# Side-chain replacements in a minibinder for an Acinetobacter CENP-V/GFA domain protein

The starting design was a 93-residue minibinder that laid two helices against a largely hydrophobic surface of its target, a CENP-V/GFA domain-containing protein from Acinetobacter.

Target sequence: MSLEISCSCQHNKLVLNGPVIMRFICHCLICQNVYKAPYADVVVAWKNDIVATKPQTLEFKKFRMPPAVNRGLCTQCQKPVYGYLKSYVKHDLAFIPAQNFKDPSVLPKPCLHEFYHRAVSPIEDGLPKYYGYMHSMFGLSKALIKSLHSL

Starting binder sequence: MKFKLSEEQYRRLMRFLEEVMEFFMEMAKNFPEDDDDFDEDDEEDEDERNKKMKKVDMAFKMLVSAVISALTDGDDEEIERVIEEFKRLLKSQ

The binder's first helix ran along the target's helical stretch from Met134 to His149. Its second helix shared that surface and reached across to target Pro66, Leu85, Tyr88 and Trp46. An acidic loop between the helices approached target Arg118, while the binder's N-terminal segment lay against target Leu148.

All structures and effects on binding described here were computed, and none has been tested by experiment.

## F60L

Binder Phe60, in the second helix, packed against target Pro67, Leu85, Met137, Leu140 and Ser141. With leucine in its place, the variant ranked lower than the starting design, which remained the current lead. Leu60 touched only target Pro66 and Pro67, suggesting that the smaller side chain could not span the hydrophobic patch covered by the ring.

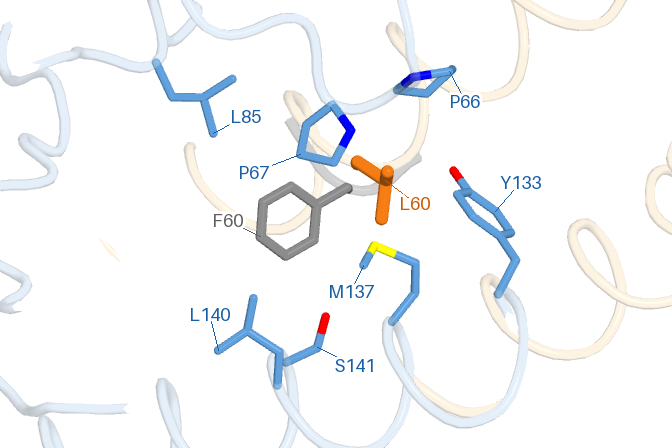
F60L near target Pro67, Leu85, Met137 and Leu140, with the old side chain gray, the new one orange and target residues blue. Only one of the repeated predictions is pictured each time, with dashes for its possible hydrogen bonds; a bond that most other predictions lack is treated as absent in the text.

## L13I and L63W

Leu13 in the first helix and Leu63 in the second both rested on target Ile145, with Leu63 also meeting Ser141. Replacing both brought a large predicted loss. Ile13 kept its contact, but Trp63 only grazed the target, and binder Leu5 lost its backbone hydrogen bond to target Leu148. The indole may have been too bulky, although neither replacement was tested alone.

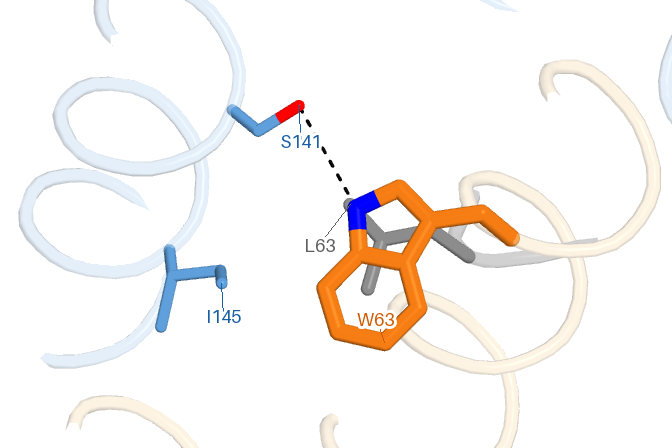
L63W beside target Ser141 and Ile145.

## S69V

Ser69, in the binder's second helix, lay at the fringe of the interface, just brushing target Val89. The valine variant ranked higher and became the current lead. Val69 made equally slight contact, so the interface offered no clear explanation. A nonpolar side chain may simply have suited these surroundings better.

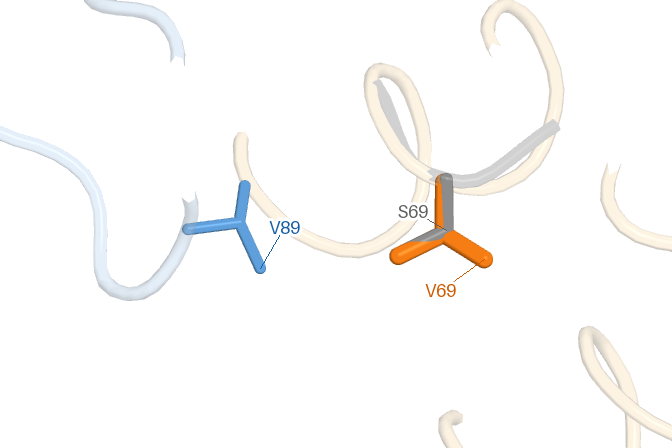
S69V beside target Val89.

## E7D and V67Y

Glu7, in the first helix, hydrogen-bonded to target His149, and Val67, in the second, lightly touched target Ile145 and Leu148. The pair of replacements was computed to be strongly unfavorable. The shorter Asp7 lost the hydrogen bond. Tyr67 packed against both target residues, but binder Leu5 lost its packing and backbone bond with Leu148, perhaps displaced by the new ring.

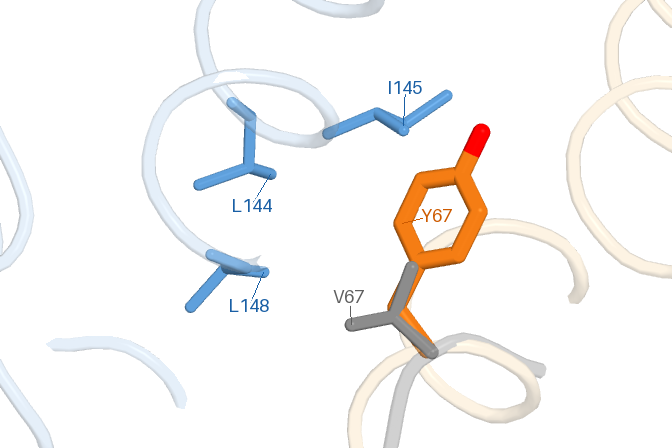
V67Y with target Leu144, Ile145 and Leu148.

## Y10F and M62S

Binder Tyr10 lay across target Ile145, Lys146 and His149, while Met62, in the second helix, packed on target Tyr88. This variant ranked about level with the current lead and was not adopted. Phe10 preserved the ring's contacts, suggesting that the hydroxyl was dispensable. Ser62 scarcely reached Tyr88, but binder Ser65 now packed against it, possibly compensating.

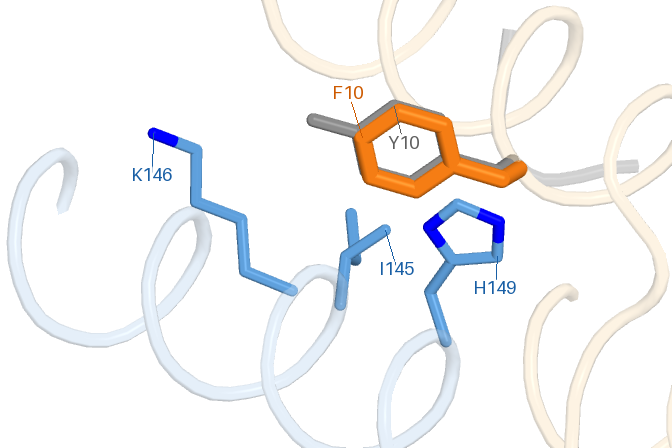
Y10F with target Ile145, Lys146 and His149.

## L5V and D57E

Leu5, near the binder's N-terminus, touched target Ile145, Leu148 and His149 and formed the backbone bond to Leu148. Asp57, in the second helix, hydrogen-bonded to the backbone of target Ala68. The doubly replaced variant ranked far lower. Val5 touched only His149, Glu57 merely packed against Ala68, and both hydrogen bonds disappeared. Although conservative in chemistry, each change in length probably disturbed a precise geometry.

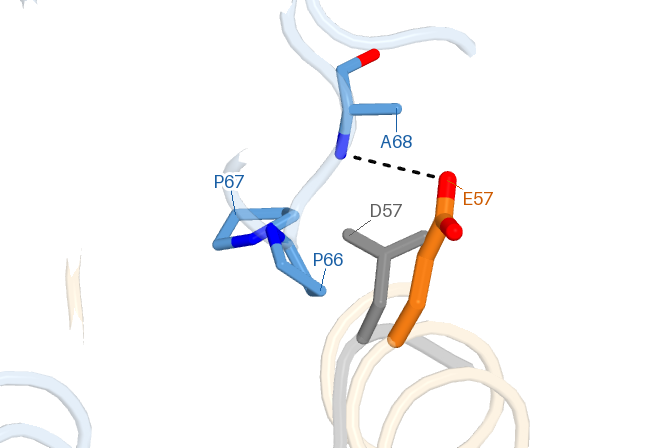
D57E near target Pro66, Pro67 and Ala68.

## L13S

Binder Leu13, which packed on target Ile145, was replaced by serine alone. The predicted loss was large, and no reliable bound arrangement emerged. A small polar residue presumably could not cover Ile145 or support the binder's own helix packing, whereas isoleucine had at least retained the target contact.

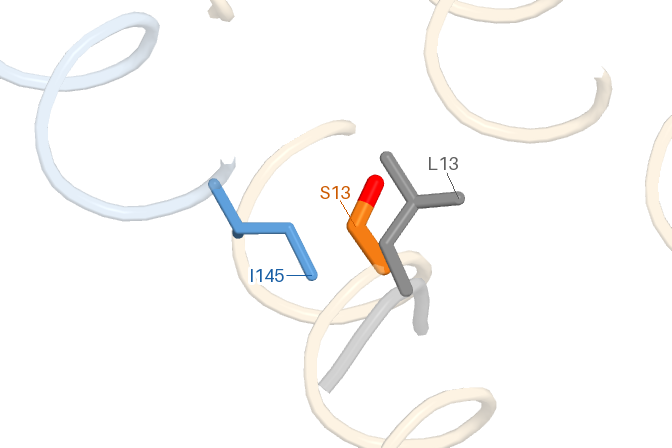
L13S beside target Ile145.

## D35N and K54V

Asp35, in the acidic loop, packed on target Phe115 and formed a salt bridge with Arg118. Lys54, in the second helix, sat near the like charge of target Arg64. Together the replacements gave a predicted gain, and this variant, which retained S69V, became the current lead.

Asn35 had no persistent target contact, while Val54 packed on target Pro66. Exchanging charge repulsion for nonpolar contact plausibly outweighed the lost salt bridge, but the two contributions were not separated.

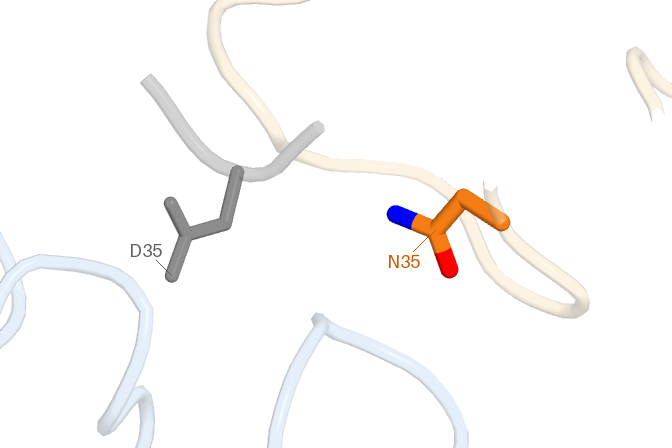
D35N, with the old binder laid onto the new pose and no target residue close enough to draw.

## Y10H and K61Q

Binder Tyr10 covered target Ile145, Lys146 and His149, and Lys61, in the second helix, lay against target Leu85 and Tyr88. Changing both proved strongly unfavorable in the computation. Gln61 kept the lysine's packing partners, but His10 made no lasting contact. The smaller, more polar ring was a likely cause, though removing the lysine's charge may also have mattered.

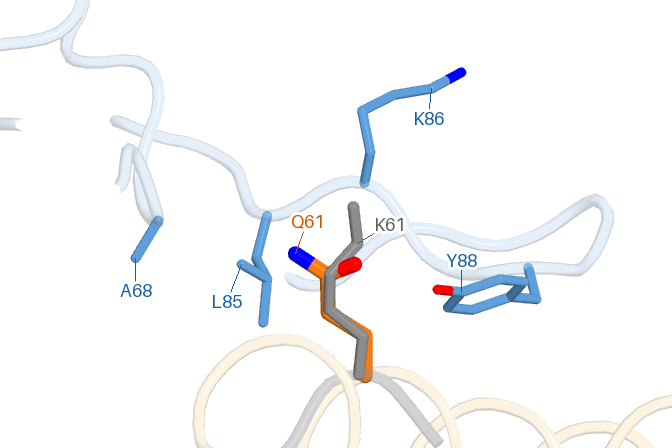
K61Q near target Ala68, Leu85, Lys86 and Tyr88.

## F24D and V54Y

Phe24, in the first helix, packed on target Met134, and binder Val54 on target Pro66. The variant carrying aspartate and tyrosine at these positions ranked far below the current lead. Each new side chain made only marginal contact with its partner. A carboxylate was probably a poor match for methionine, and tyrosine may have been too large to settle against the proline.

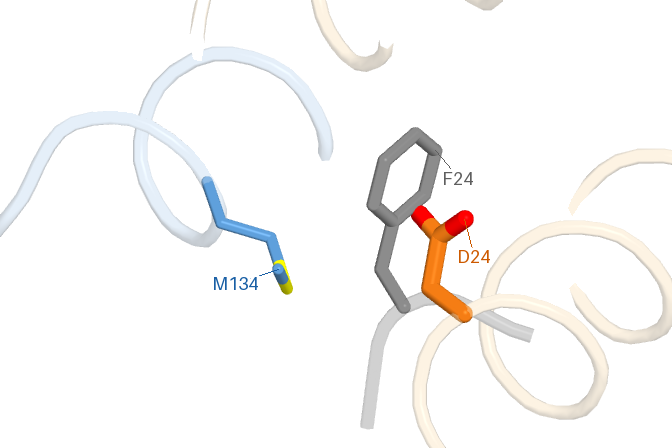
F24D beside target Met134.

## M62Q

Binder Met62, resting on target Tyr88, was replaced by glutamine, which is similar in length but polar. A large predicted loss followed. Gln62 still packed on Tyr88, so the contacts did not explain the result. Nor was polarity alone a sufficient reason, since serine had been tolerated here alongside Y10F in an earlier lead.

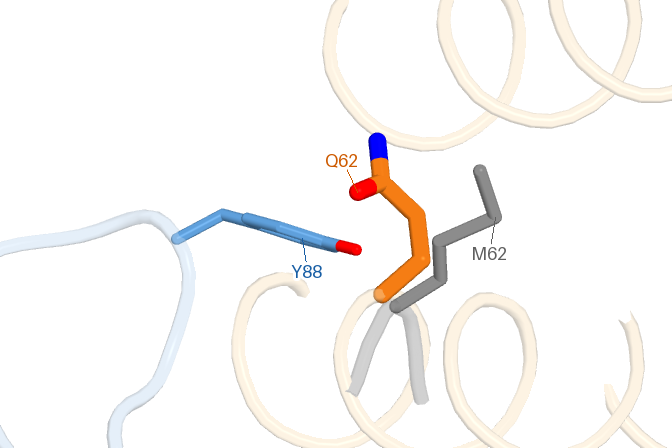
M62Q beside target Tyr88.

## M25I and M58R

Both methionines were peripheral: binder Met25 grazed target Met134 and His135, and Met58 grazed target Tyr88. Their joint replacement was computed to be highly unfavorable. Ile25 had no stable target contact, and Arg58 remained marginal. Binder Val56 and Ser65 lost their packing on target Met137 and Tyr88, respectively, hinting at a shift of the second helix.

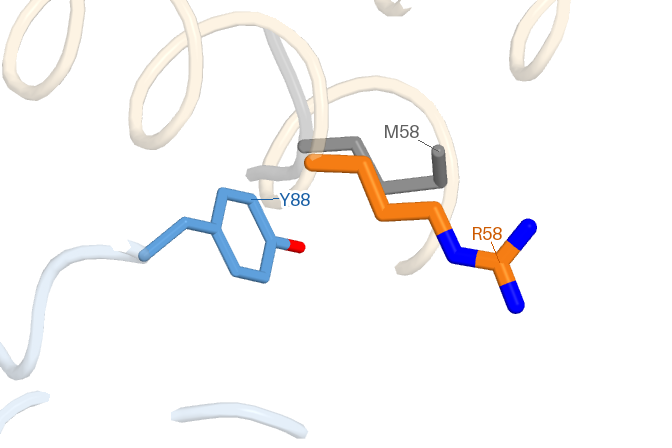
M58R beside target Tyr88.

## D42N and M62Q

Asp42, in the acidic loop, had no regular contact with the target, whereas binder Met62 packed on target Tyr88. With both replaced, the design ranked much lower than the current lead. Asn42 stayed clear of the target, and Gln62 still met Tyr88, though binder Ser65 no longer packed there. M62Q by itself could account for a loss of this size.

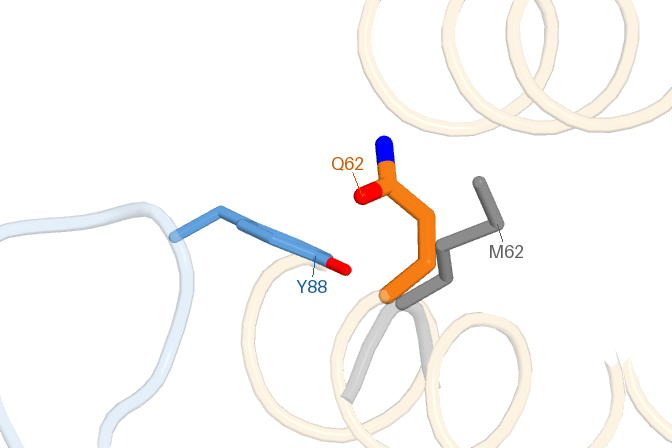
M62Q, in the variant also carrying D42N, beside target Tyr88.

## K61E and V69E

In the second helix, Lys61 packed on target Leu85 and Tyr88, and Val69 just touched target Val89. Introducing glutamate at both sites caused a large predicted loss. The complex could not be modeled with confidence, leaving no new contacts to interpret. Negative charge may have been ill suited to this mostly nonpolar part of the target.

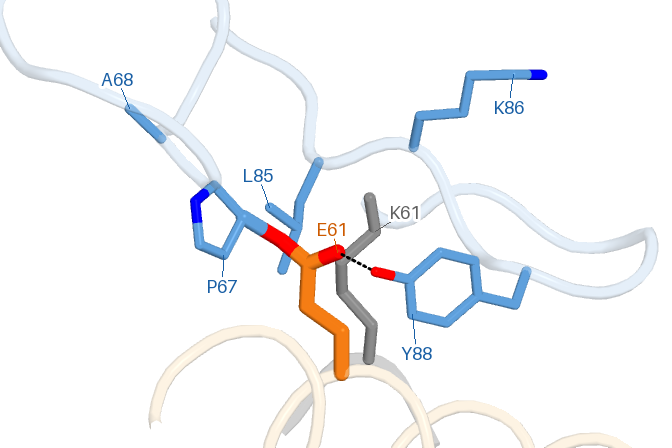
K61E near target Pro67, Ala68, Leu85, Lys86 and Tyr88.

## F38L

Phe38, in the acidic loop, packed against target Tyr133. Leucine left the ranking essentially unchanged, and the current lead was kept. Leu38 made no consistent target contact, while binder Phe60 regained contact with target Ser141. The aromatic pairing in the loop apparently contributed little on balance.

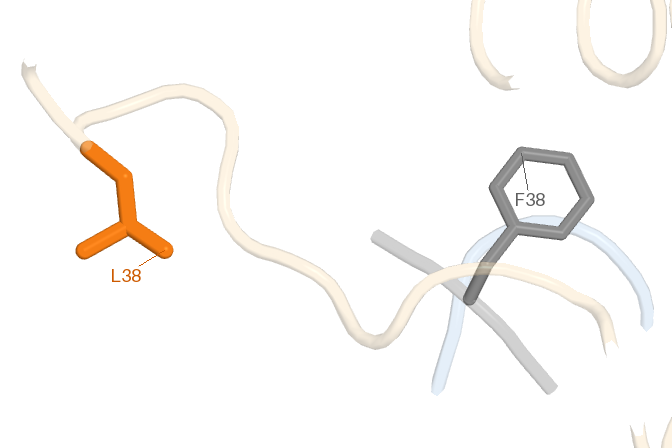
F38L, with the old binder laid onto the new pose and no target residue near enough to draw.

## L5I and D37Y

Binder Leu5 packed on target Ile145 and Leu148 and shared a backbone hydrogen bond with the latter, while Asp37, in the loop, had no steady partner in the current lead. The combined replacements ranked far lower. Tyr37 found no lasting contact, and Ile5 touched only target His149, losing the backbone bond just as Val5 had. Branching next to the backbone may have fitted poorly here, although both of those variants carried a second change.

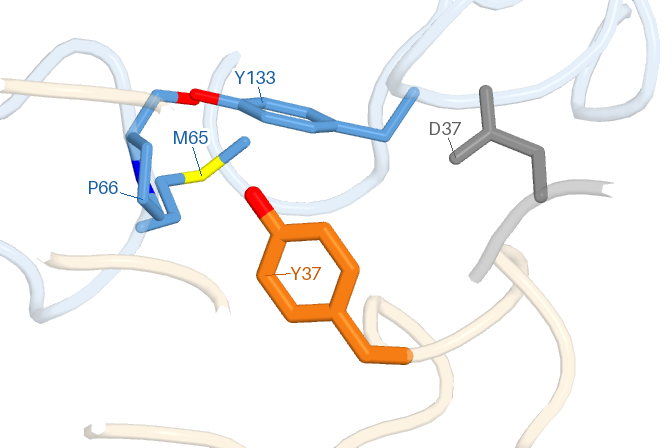
D37Y, with the old binder laid onto the new pose, near target Met65, Pro66 and Tyr133.

## F3G and F60D

Phe3, near the binder's N-terminus, touched target Pro19, and binder Phe60 covered target Leu85, Met137 and Leu140. Removing both rings was computed to be very unfavorable, and no dependable binding mode was found. Aspartate would have put a charge against a hydrophobic patch, while glycine would have removed packing and loosened the terminus.

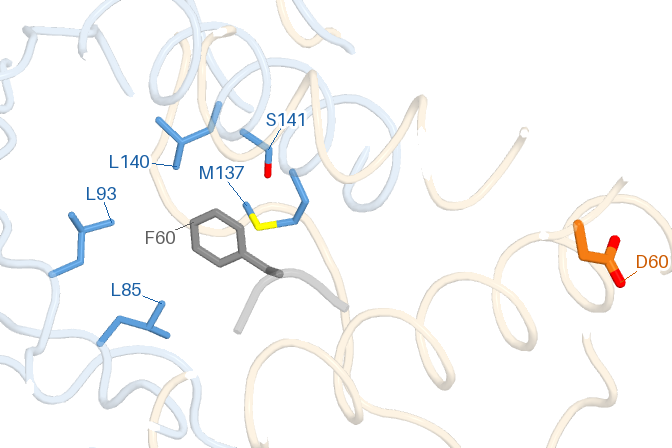
F60D, with the variant laid onto the earlier design's pose, near target Leu85, Leu93, Met137, Leu140 and Ser141.

## F60Q

Binder Phe60, seated against target Leu85, Met137 and Leu140, was replaced by glutamine with no other change. The variant ranked far lower and could not be placed reliably on the target. Even an uncharged polar group seemed unsuitable here. Together with the leucine and aspartate variants, this pointed to a need for both size and hydrophobicity.

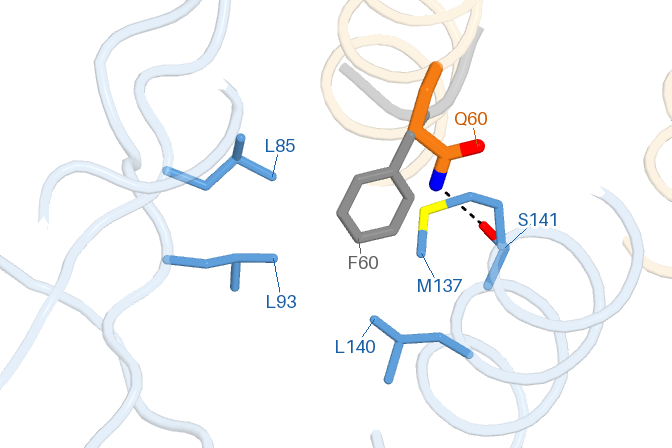
F60Q near target Leu85, Leu93, Met137, Leu140 and Ser141.

## The final design

The best design overall carried D35N, K54V and S69V. It ranked far higher than the starting design, and its interface was predicted with confidence. In its acidic loop, Asp39 and Glu40 formed salt bridges with target Arg118 and Arg64, respectively.

Final binder sequence: MKFKLSEEQYRRLMRFLEEVMEFFMEMAKNFPEDNDDFDEDDEEDEDERNKKMVKVDMAFKMLVSAVIVALTDGDDEEIERVIEEFKRLLKSQ

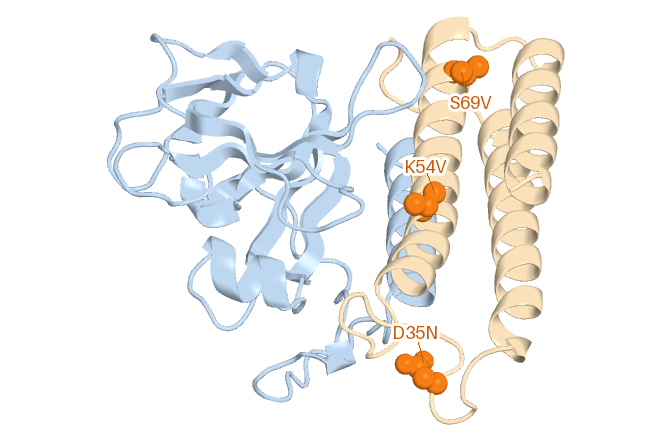
The whole final complex, with the target pale blue, the binder pale orange and side chains that differ from the start as orange spheres.

## What the target asks of a binder

The predictions favored a continuous nonpolar face with closely fitted side chains. Single replacements gave the clearest support for a large aromatic at binder position 60, over target Leu85, Met137 and Leu140, and an aliphatic residue at 13, against target Ile145. Methionine was preferred to glutamine at 62, and valine to serine at 69, for reasons the contacts left unclear.

Paired replacements suggested keeping Leu5 with its backbone bond to target Leu148, tyrosine or phenylalanine at 10, a hydrophobic residue at 24 against target Met134, and a compact nonpolar residue at 54 against target Pro66. The hydrogen bonds of binder Glu7 and Asp57 may also have helped. Binder Leu17, Met21, Ile68 and Leu71 extended the modeled packing but were never varied.

The predictions argued against polar or charged residues at 13 and 60 and, more tentatively, against bulky rings at 54, 63 and 67, glutamate at 61 and 69, and positive charge near target Arg64. Loop positions 35 and 38 appeared more forgiving, as both could give up target contacts without a net predicted loss.